User: The target is a paired amphipathic helix protein from Schizophyllaceae.

Target sequence: MDQRAAHTSRDESTSSRGPPPTPPLGTDLDVSDALSYLDTVKACFRDRPEVYREFLDAMKDLKNQSIDIRQCVDRVVELFRGYPDLIVGFNVFLPRGSILDPNTFAVVRLPGS

Starting minibinder: QSIEEIFRRILRRSEEIRREIRRKLRERLGGGADEEEIEELLDEADAIFIMIIAKMLRRAAAQ

The two are predicted to dock like this:
């Protein structure tokens, strides 16, 4: 049931949905990665569009400094409960000091520094 | 190397990041959009920007 995830990426001998090719971490590639992640989140919550909107609201609140990173991460983890792939993917975008445990899906709090 | 140099690099790149986000999101709209689509696009642009900034900070802090 998985045209994009299960068909092992069309015989290009790449890992499943693994990391992109080894291009440098440039601005244009980072935008494409973030956009692709948003598309994935939106697709996962197609039945519950309010969840996707709440995710976008959390990001907006963080941008406006209405909440801090810890509060933002807590909100996102609650929204993505039951979606481990989304939590793992979000971890790529977390600043240092915020780590999601891939086995328990618990968030380790930022160190007090 | 210093926190100030990291911050200045992020500021310079933030304008470039915003341009690239704007370009890619406009391409997805195809030129015609109602107000609801535009509002969502702006929210998506904010999310993309924050995710990229956080990733840049993660990389800088690891060094």
């Amino acid at each position: 049931m998985d045209q994009r995830a299960a068909h092992t990426s069309r015989d290009e001998s790449t890992s499943s949905r693994g990391p992109p090719p080894t291009p440098p971490l440039g601005t244009d590639l980072d935008v494409s990665d973030a956009l692709s992640y948003l598309d994935t989140v939106k697709a996962c919550f197609r039945d519950r569009p309010e969840v996707y909107r709440e995710f976008l609201d959390a990001m907006k609140d963080l941008k406006n400094q209405s909440i801090d990173i810890r509060q933002c991460v807590d909100r996102v983890v609650e929204l993505f409960r039951g979606y481990p792939d989304l939590i793992v993917g979000f971890n790529v975008f977390l600043p240092r000091g915020s780590i999601l445990d891939p086995n328990t899906f618990a968030v380790v709090r930022l160190p007090g520094s | 190397q210093s926190i100030e140099e990291i911050f200045r690099r992020i500021l310079r790149r933030s304008e470039e990041i915003r341009r690239e986000i704007r370009r890619k999101l406009r391409e997805r709209l195809g030129g015609g959009a109602d107000e609801e689509e535009i509002e969502e696009l702006l929210d998506e642009a904010d999310a993309i920007f924050i995710m990229i900034i956080a990733k840049m900070l993660r990389r800088a802090a690891a060094q």

All structures and effects here come from a prediction model rather than measurement, and real binding may differ.

In the binder, Leu11 on helix 1 has no steady target contact, while Met51 on helix 2 packs against target Ala34, Tyr37, Leu38 and Phe93. If p.Leu11Gln/p.Met51Ile were made, would binding suffer?

Expert: No, predicted binding improves, making this the best design so far. Gln11 makes no steady contact either. Ile51 keeps the old partners except Leu38, and binder Ile50 and Ala54 now reach target Phe93. The compact, branched side chain may seat the helix better, though either substitution could be responsible.

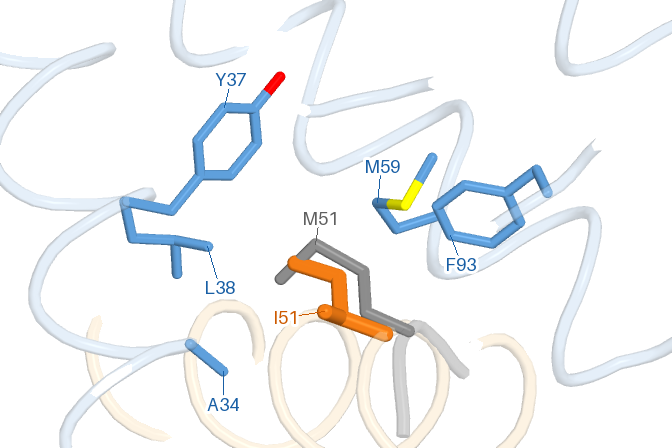
Close-up of p.Met51Ile (old side chain gray, new orange) with target Ala34, Tyr37, Leu38, Met59 and Phe93 in blue. Here and below, any dashes link polar atoms that lie close in one sampled model; the text goes by what most predictions agree on, which may be fewer bonds.

User: On binder helix 1, Arg13 grazes target Pro24 to Thr27, and Arg28 packs on target Leu35 and salt-bridges Asp39. Is p.Arg13Asn/p.Arg28Gly a gain or a loss?

Expert: A predicted loss. Neither new residue holds a contact, and the binder shifts. Losing the salt bridge may loosen helix 1, which flexible glycine could also destabilize.

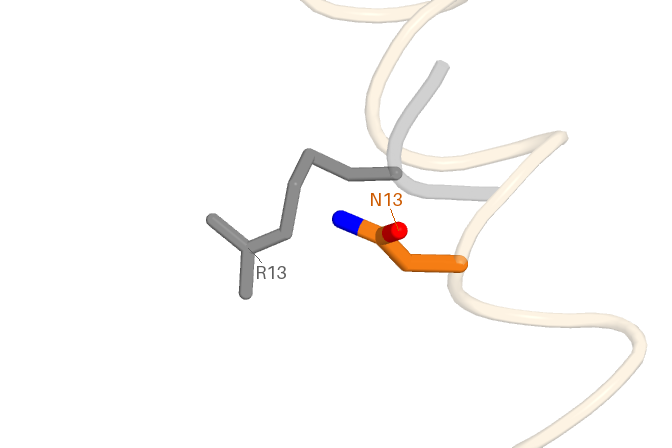
Close-up of p.Arg13Asn, with the old binder laid onto the new pose and no target residue near enough to draw.

User: Binder Glu44, on helix 2, packs against target Leu38, Tyr52 and Leu56, salt-bridges Lys42 and hydrogen-bonds to Tyr52. Should p.Arg28Gln/p.Glu44Arg bind worse than the best design so far?

Expert: Yes, far worse in the model, which cannot place the binder reliably. Both substitutions remove a charge that pairs with the target, and Arg44 would probably repel target Lys42.

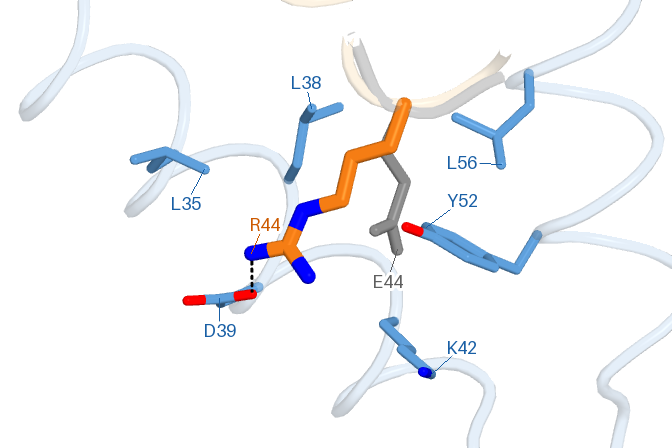
Close-up of p.Glu44Arg with target Leu38, Lys42, Tyr52 and Leu56.

User: Binder Arg23, on helix 1, salt-bridges target Asp28. Is p.Arg23Asp/p.Glu44Arg likely to make the binder stickier?

Expert: No, likely much less sticky, again without a dependable binding mode. Both reversals could turn attraction into repulsion. The shared Arg44 is suspect, though it is never tested alone.

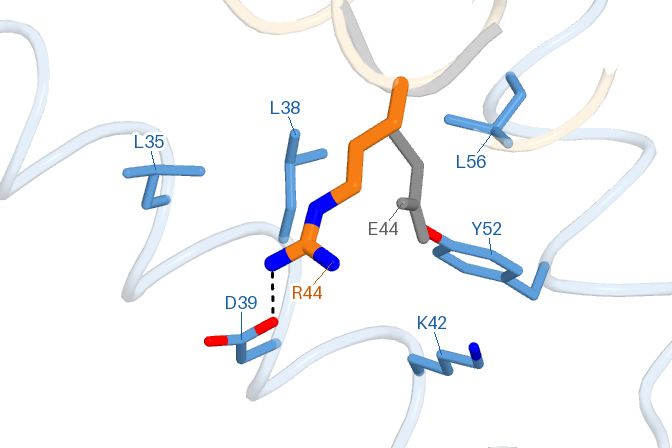
Close-up of p.Glu44Arg with target Asp39, Lys42, Tyr52 and Leu56.

User: Binder Ile17, on helix 1, has no steady contact, unlike Arg28 with its salt bridge. Explain what p.Ile17Val/p.Arg28Lys does.

Expert: It impairs predicted binding. Neither new residue engages the target, and the binder moves, separating its Ile21 from target Val31. Positive charge alone seems insufficient at position 28, where arginine's reach and broad tip may matter.

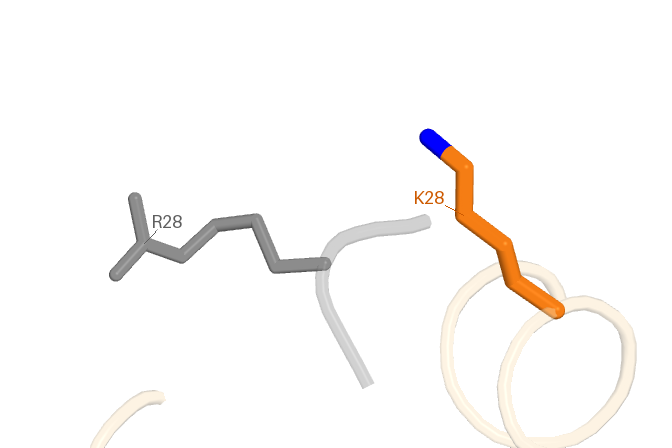
Close-up of p.Arg28Lys, with the old binder laid onto the new pose and no target residue near enough to draw.

User: On binder helix 2, Glu40 salt-bridges target Lys42, and Met56 has no steady partner. Would binding suffer with p.Glu40His/p.Met56Arg?

Expert: No, it is expected to improve, and this becomes the best design so far. His40 only brushes target Lys42, Arg53 and Leu56, and Arg56 brushes Asp30. Elsewhere, binder Glu4 gains packing on target Asp68, and Phe7 on Leu62 and Ile69. Arginine plausibly suits the acidic Asp30, but such light contacts don't fully explain the gain.

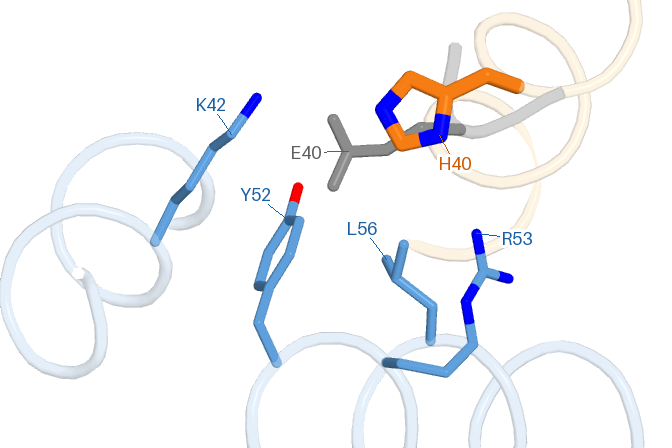
Close-up of p.Glu40His with target Lys42, Tyr52, Arg53 and Leu56.

User: On binder helix 2, Ala47 rests against target Leu38 and Met59, and Ile52 against Asp30, Val31 and Ala34. Is p.Ala47Met/p.Ile52Asn a gain or a loss?

Expert: Seemingly a large loss, with no convincing complex predicted. Methionine may overfill alanine's space, while asparagine puts a polar group against a largely hydrophobic patch.

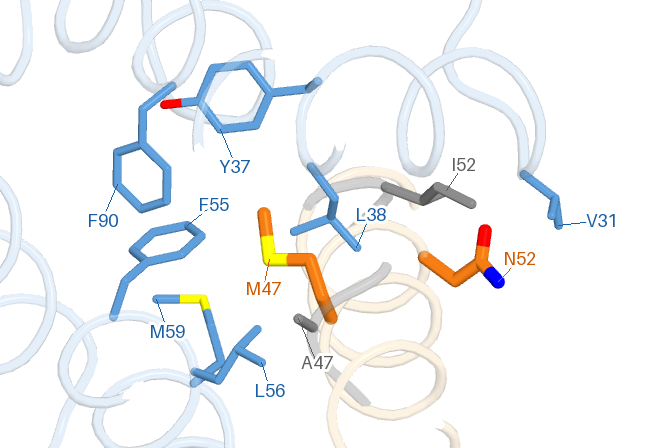
Close-up of p.Ala47Met/p.Ile52Asn with target Val31, Tyr37, Leu38 and Met59.

User: Binder Arg18, on helix 1, lies near the similarly charged target Lys63, and Leu57, on helix 2, skims target Ile69. Should p.Arg18Tyr/p.Leu57Ala bind worse?

Expert: No, it should bind better by prediction, and it takes over as the best design so far. Tyr18 packs on target Lys63, as binder Phe49 now does, while Ala57 has no steady contact. Replacing repulsion with a ring against lysine's hydrocarbon stem probably helps, although Ala57 may contribute.

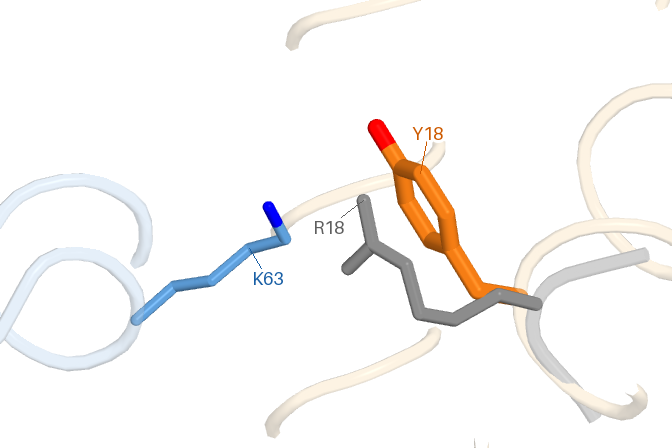
Close-up of p.Arg18Tyr with target Lys63.

User: Binder Glu4, early in helix 1, packs on target Asp68, despite their like charges, and on Ile69, whose backbone it hydrogen-bonds. Glu44 still holds target Leu38, Lys42, Tyr52 and Leu56. Is p.Glu4Arg/p.Glu44Asp likely to be stickier?

Expert: No, likely far less sticky. Arg4 finds no steady partner, and Asp44 keeps only the Tyr52 hydrogen bond. Binder Phe7 and Arg8 also lose target Leu62. Aspartate appears too short for glutamate's job, but the lost contacts at position 4 could matter too.

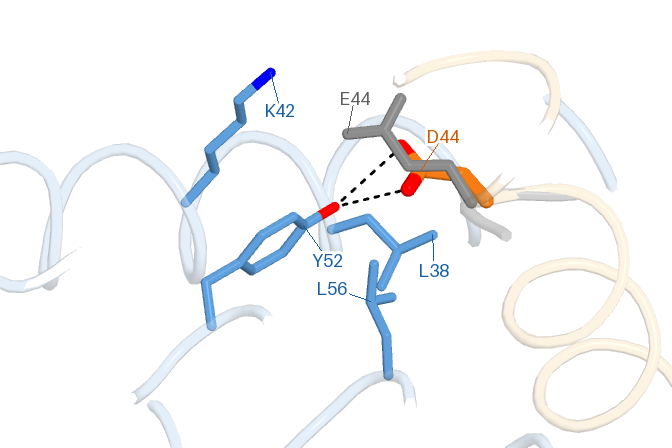
Close-up of p.Glu44Asp with target Leu38, Lys42, Tyr52 and Leu56.

User: Binder Lys55, on helix 2, salt-bridges target Asp33 and packs on Val92, while Ala47 sits against Leu38 and Met59. What does p.Ala47Trp/p.Lys55Tyr do?

Expert: It severely impairs predicted binding, leaving the binder's placement uncertain. Tryptophan is probably too bulky for position 47, and tyrosine cannot replace the salt bridge.

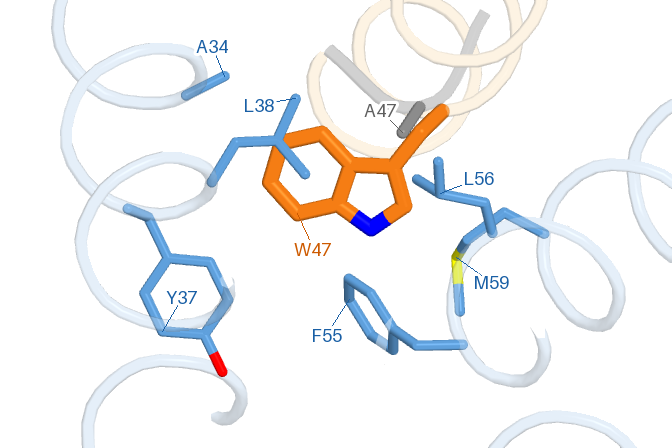
Close-up of p.Ala47Trp with target Tyr37, Leu38, Leu56 and Met59.

User: On binder helix 2, Asp46 packs and salt-bridges with target Lys63, and Ile48 packs on Leu35 and Leu38. Would binding suffer with p.Asp46His/p.Ile48Trp?

Expert: Yes, heavily, according to the model, which settles on no trustworthy arrangement. Histidine gives up the negative charge, and tryptophan may crowd the two leucines.

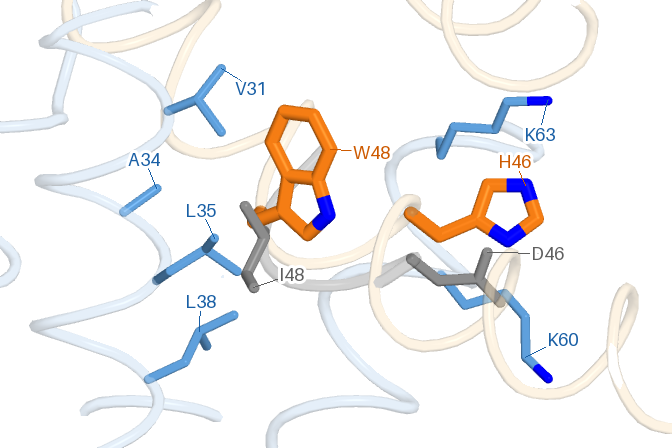
Close-up of p.Asp46His/p.Ile48Trp with target Leu35, Leu38, Lys60 and Lys63.

User: On binder helix 1, Glu20 packs on target Thr27 near the like-charged Asp28, and Lys24 salt-bridges Asp28 and touches Val31. Is p.Glu20Gln/p.Lys24Phe a gain or a loss?

Expert: Seemingly neither in the model, so the best design so far stays. Gln20 packs on target Leu25 and Phe24 on target Pro24, while binder Ile21 and Arg28 lose their partners. New packing and reduced repulsion may offset those losses, so the Arg28 salt bridge is apparently not indispensable.

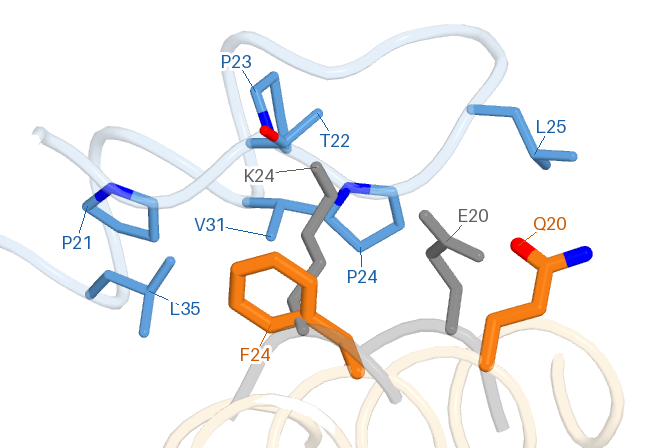
Close-up of p.Glu20Gln/p.Lys24Phe with target Pro23, Pro24, Leu25 and Val31.

User: Binder Arg8, on helix 1, hydrogen-bonds to the backbone of target Leu62 and Ile67 and packs on Gln65. Glu20 still touches target Thr27. Should p.Arg8Tyr/p.Glu20Pro bind worse?

Expert: Yes, much worse is the prediction. Pro20 retains Thr27, but Tyr8 merely grazes target Asp68 and Ile69, and binder Ile3 loses Ile69. Tyrosine apparently cannot reproduce arginine's hydrogen bonds, and proline may distort the helix.

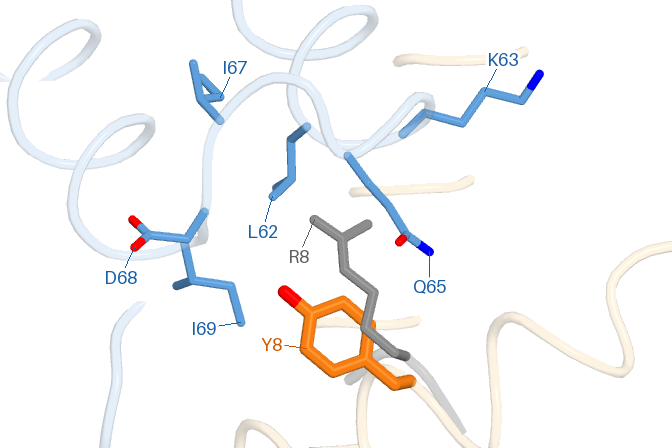
Close-up of p.Arg8Tyr with target Leu62, Gln65, Ile67, Asp68 and Ile69.

User: Binder Arg56 now salt-bridges target Asp30, and Ala47 remains against Leu38 and Met59. Is p.Ala47Glu/p.Arg56Lys likely to be stickier?

Expert: No, likely far less sticky, with no credible bound structure. Lysine preserves the charge, so glutamate in a tight hydrophobic spot is the likelier cause. All three replacements for Ala47 are larger and accompany steep predicted losses, though each comes with another substitution.

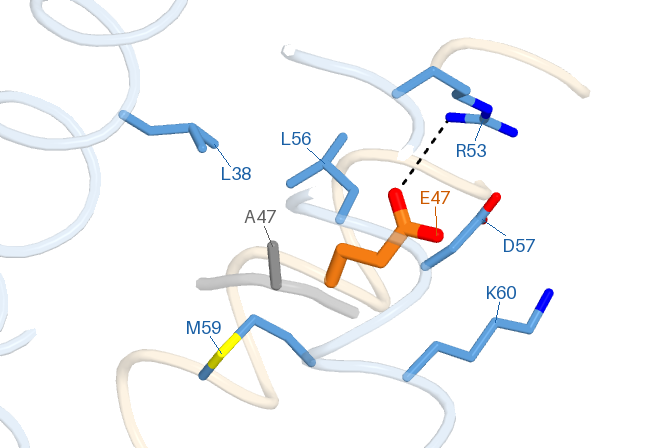
Close-up of p.Ala47Glu with target Leu38, Leu56, Met59 and Lys60.

User: With binder Asp46 paired to target Lys63, and Ile48 against target Leu35 and Leu38, explain what p.Asp46Tyr/p.Ile48Lys does.

Expert: It greatly impairs expected binding, and no reliable complex emerges. The salt bridge is again sacrificed, and lysine would bring charge against the leucines. These positions change together both times, so their effects cannot be separated.

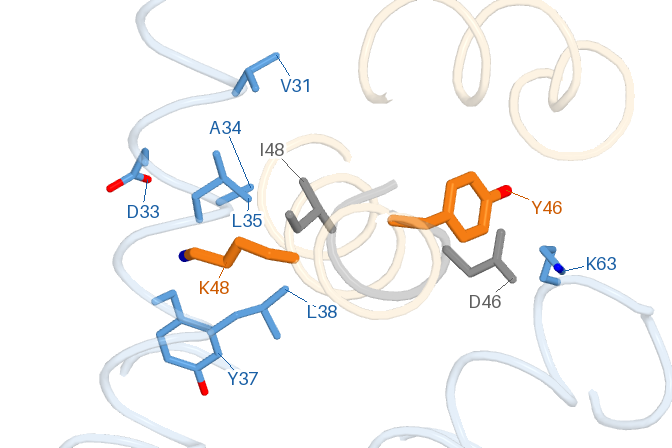
Close-up of p.Asp46Tyr/p.Ile48Lys with target Ala34, Leu35, Leu38 and Lys63.

User: Binder Phe7, on helix 1, packs on target Leu62 and Ile69, and Arg56 pairs with Asp30. Would binding suffer with p.Phe7Asp/p.Arg56Lys?

Expert: Yes, predicted binding falls sharply. Lys56 keeps the salt bridge, but Asp7 makes no steady contact, and binder Ile3 loses target Ile69. That points toward the missing hydrophobic ring, without proving lysine harmless.

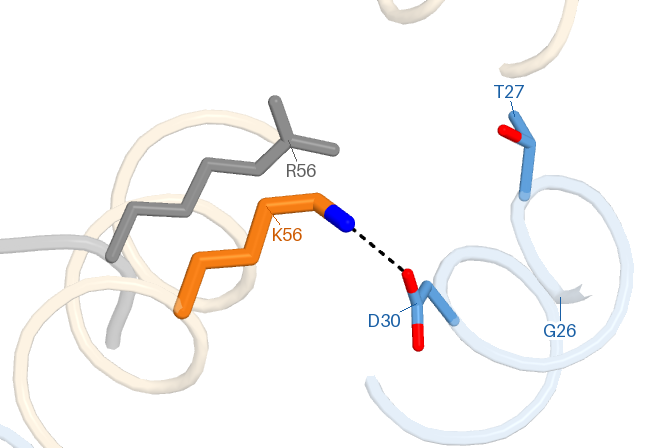
Close-up of p.Arg56Lys with target Gly26, Thr27 and Asp30.

User: Binder Arg13 now lacks a steady contact, and Glu20 lies on target Thr27 near Asp28. Is p.Arg13Gly/p.Glu20Arg a gain or a loss?

Expert: A large predicted loss. Arg20 gains a salt bridge to target Asp28, and Gly13 has no steady partner, but binder Phe7 loses target Ile69 and Arg8 loses Leu62 and Gln65. The new charge pair doesn't explain this; glycine may weaken helix 1, or Arg20 may pull it out of place.

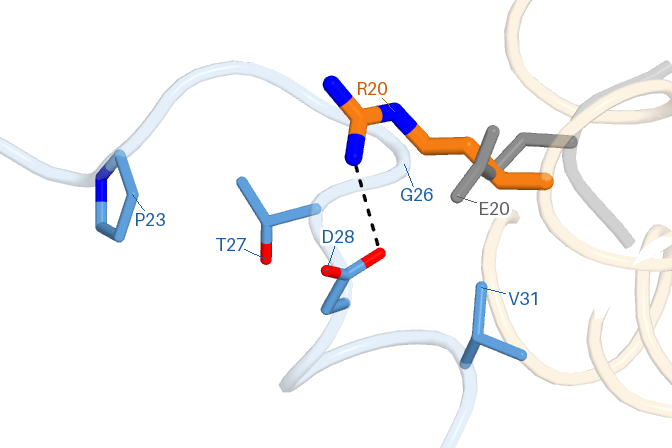
Close-up of p.Glu20Arg with target Gly26, Thr27, Asp28 and Val31.

User: Which design is best overall?

Expert: The one carrying p.Leu11Gln/p.Arg18Tyr/p.Glu40His/p.Met51Ile/p.Met56Arg/p.Leu57Ala. It is predicted to bind far better than the start, with a confidently modelled interface.

Final sequence: QSIEEIFRRIQRRSEEIYREIRRKLRERLGGGADEEEIEHLLDEADAIFIIIIAKRARRAAAQ

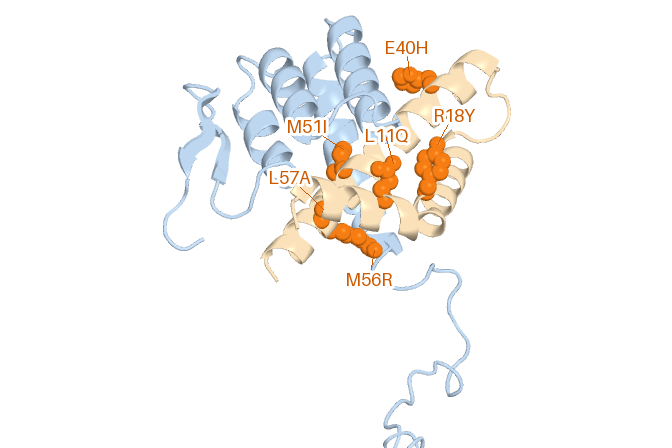
The whole final complex, with the target pale blue, the binder pale orange and side chains that differ from the start as orange spheres.

User: What does this target want from a binder?

Expert: The predictions favor a compact hydrophobic face on binder helix 2: small Ala47 and aliphatic Ile48, Ile50, Ile51 and Ile52, covering target Val31, Ala34, Leu35, Tyr37, Leu38, Met59 and Phe93. Around it, they favor complementary charges: binder Glu44 with target Lys42, Asp46 with Lys63, Lys55 with Asp33 and Arg56 with Asp30.

On helix 1, they favor hydrophobic Phe7 against target Leu62 and Ile69, Glu4 and Arg8 hydrogen-bonding to the nearby target backbone, aromatic Tyr18 on Lys63, and Arg28 toward Asp39. Binder positions 20 and 24 tolerate glutamine and phenylalanine together.

Since substitutions come in pairs, individual roles remain inferences. The predictions argue against bulk or charge at binder positions 47 and 48, shortening or reversing Glu44, putting glycine or proline in helix 1, and gaining a salt bridge at the expense of the contacts made by Phe7 and Arg8.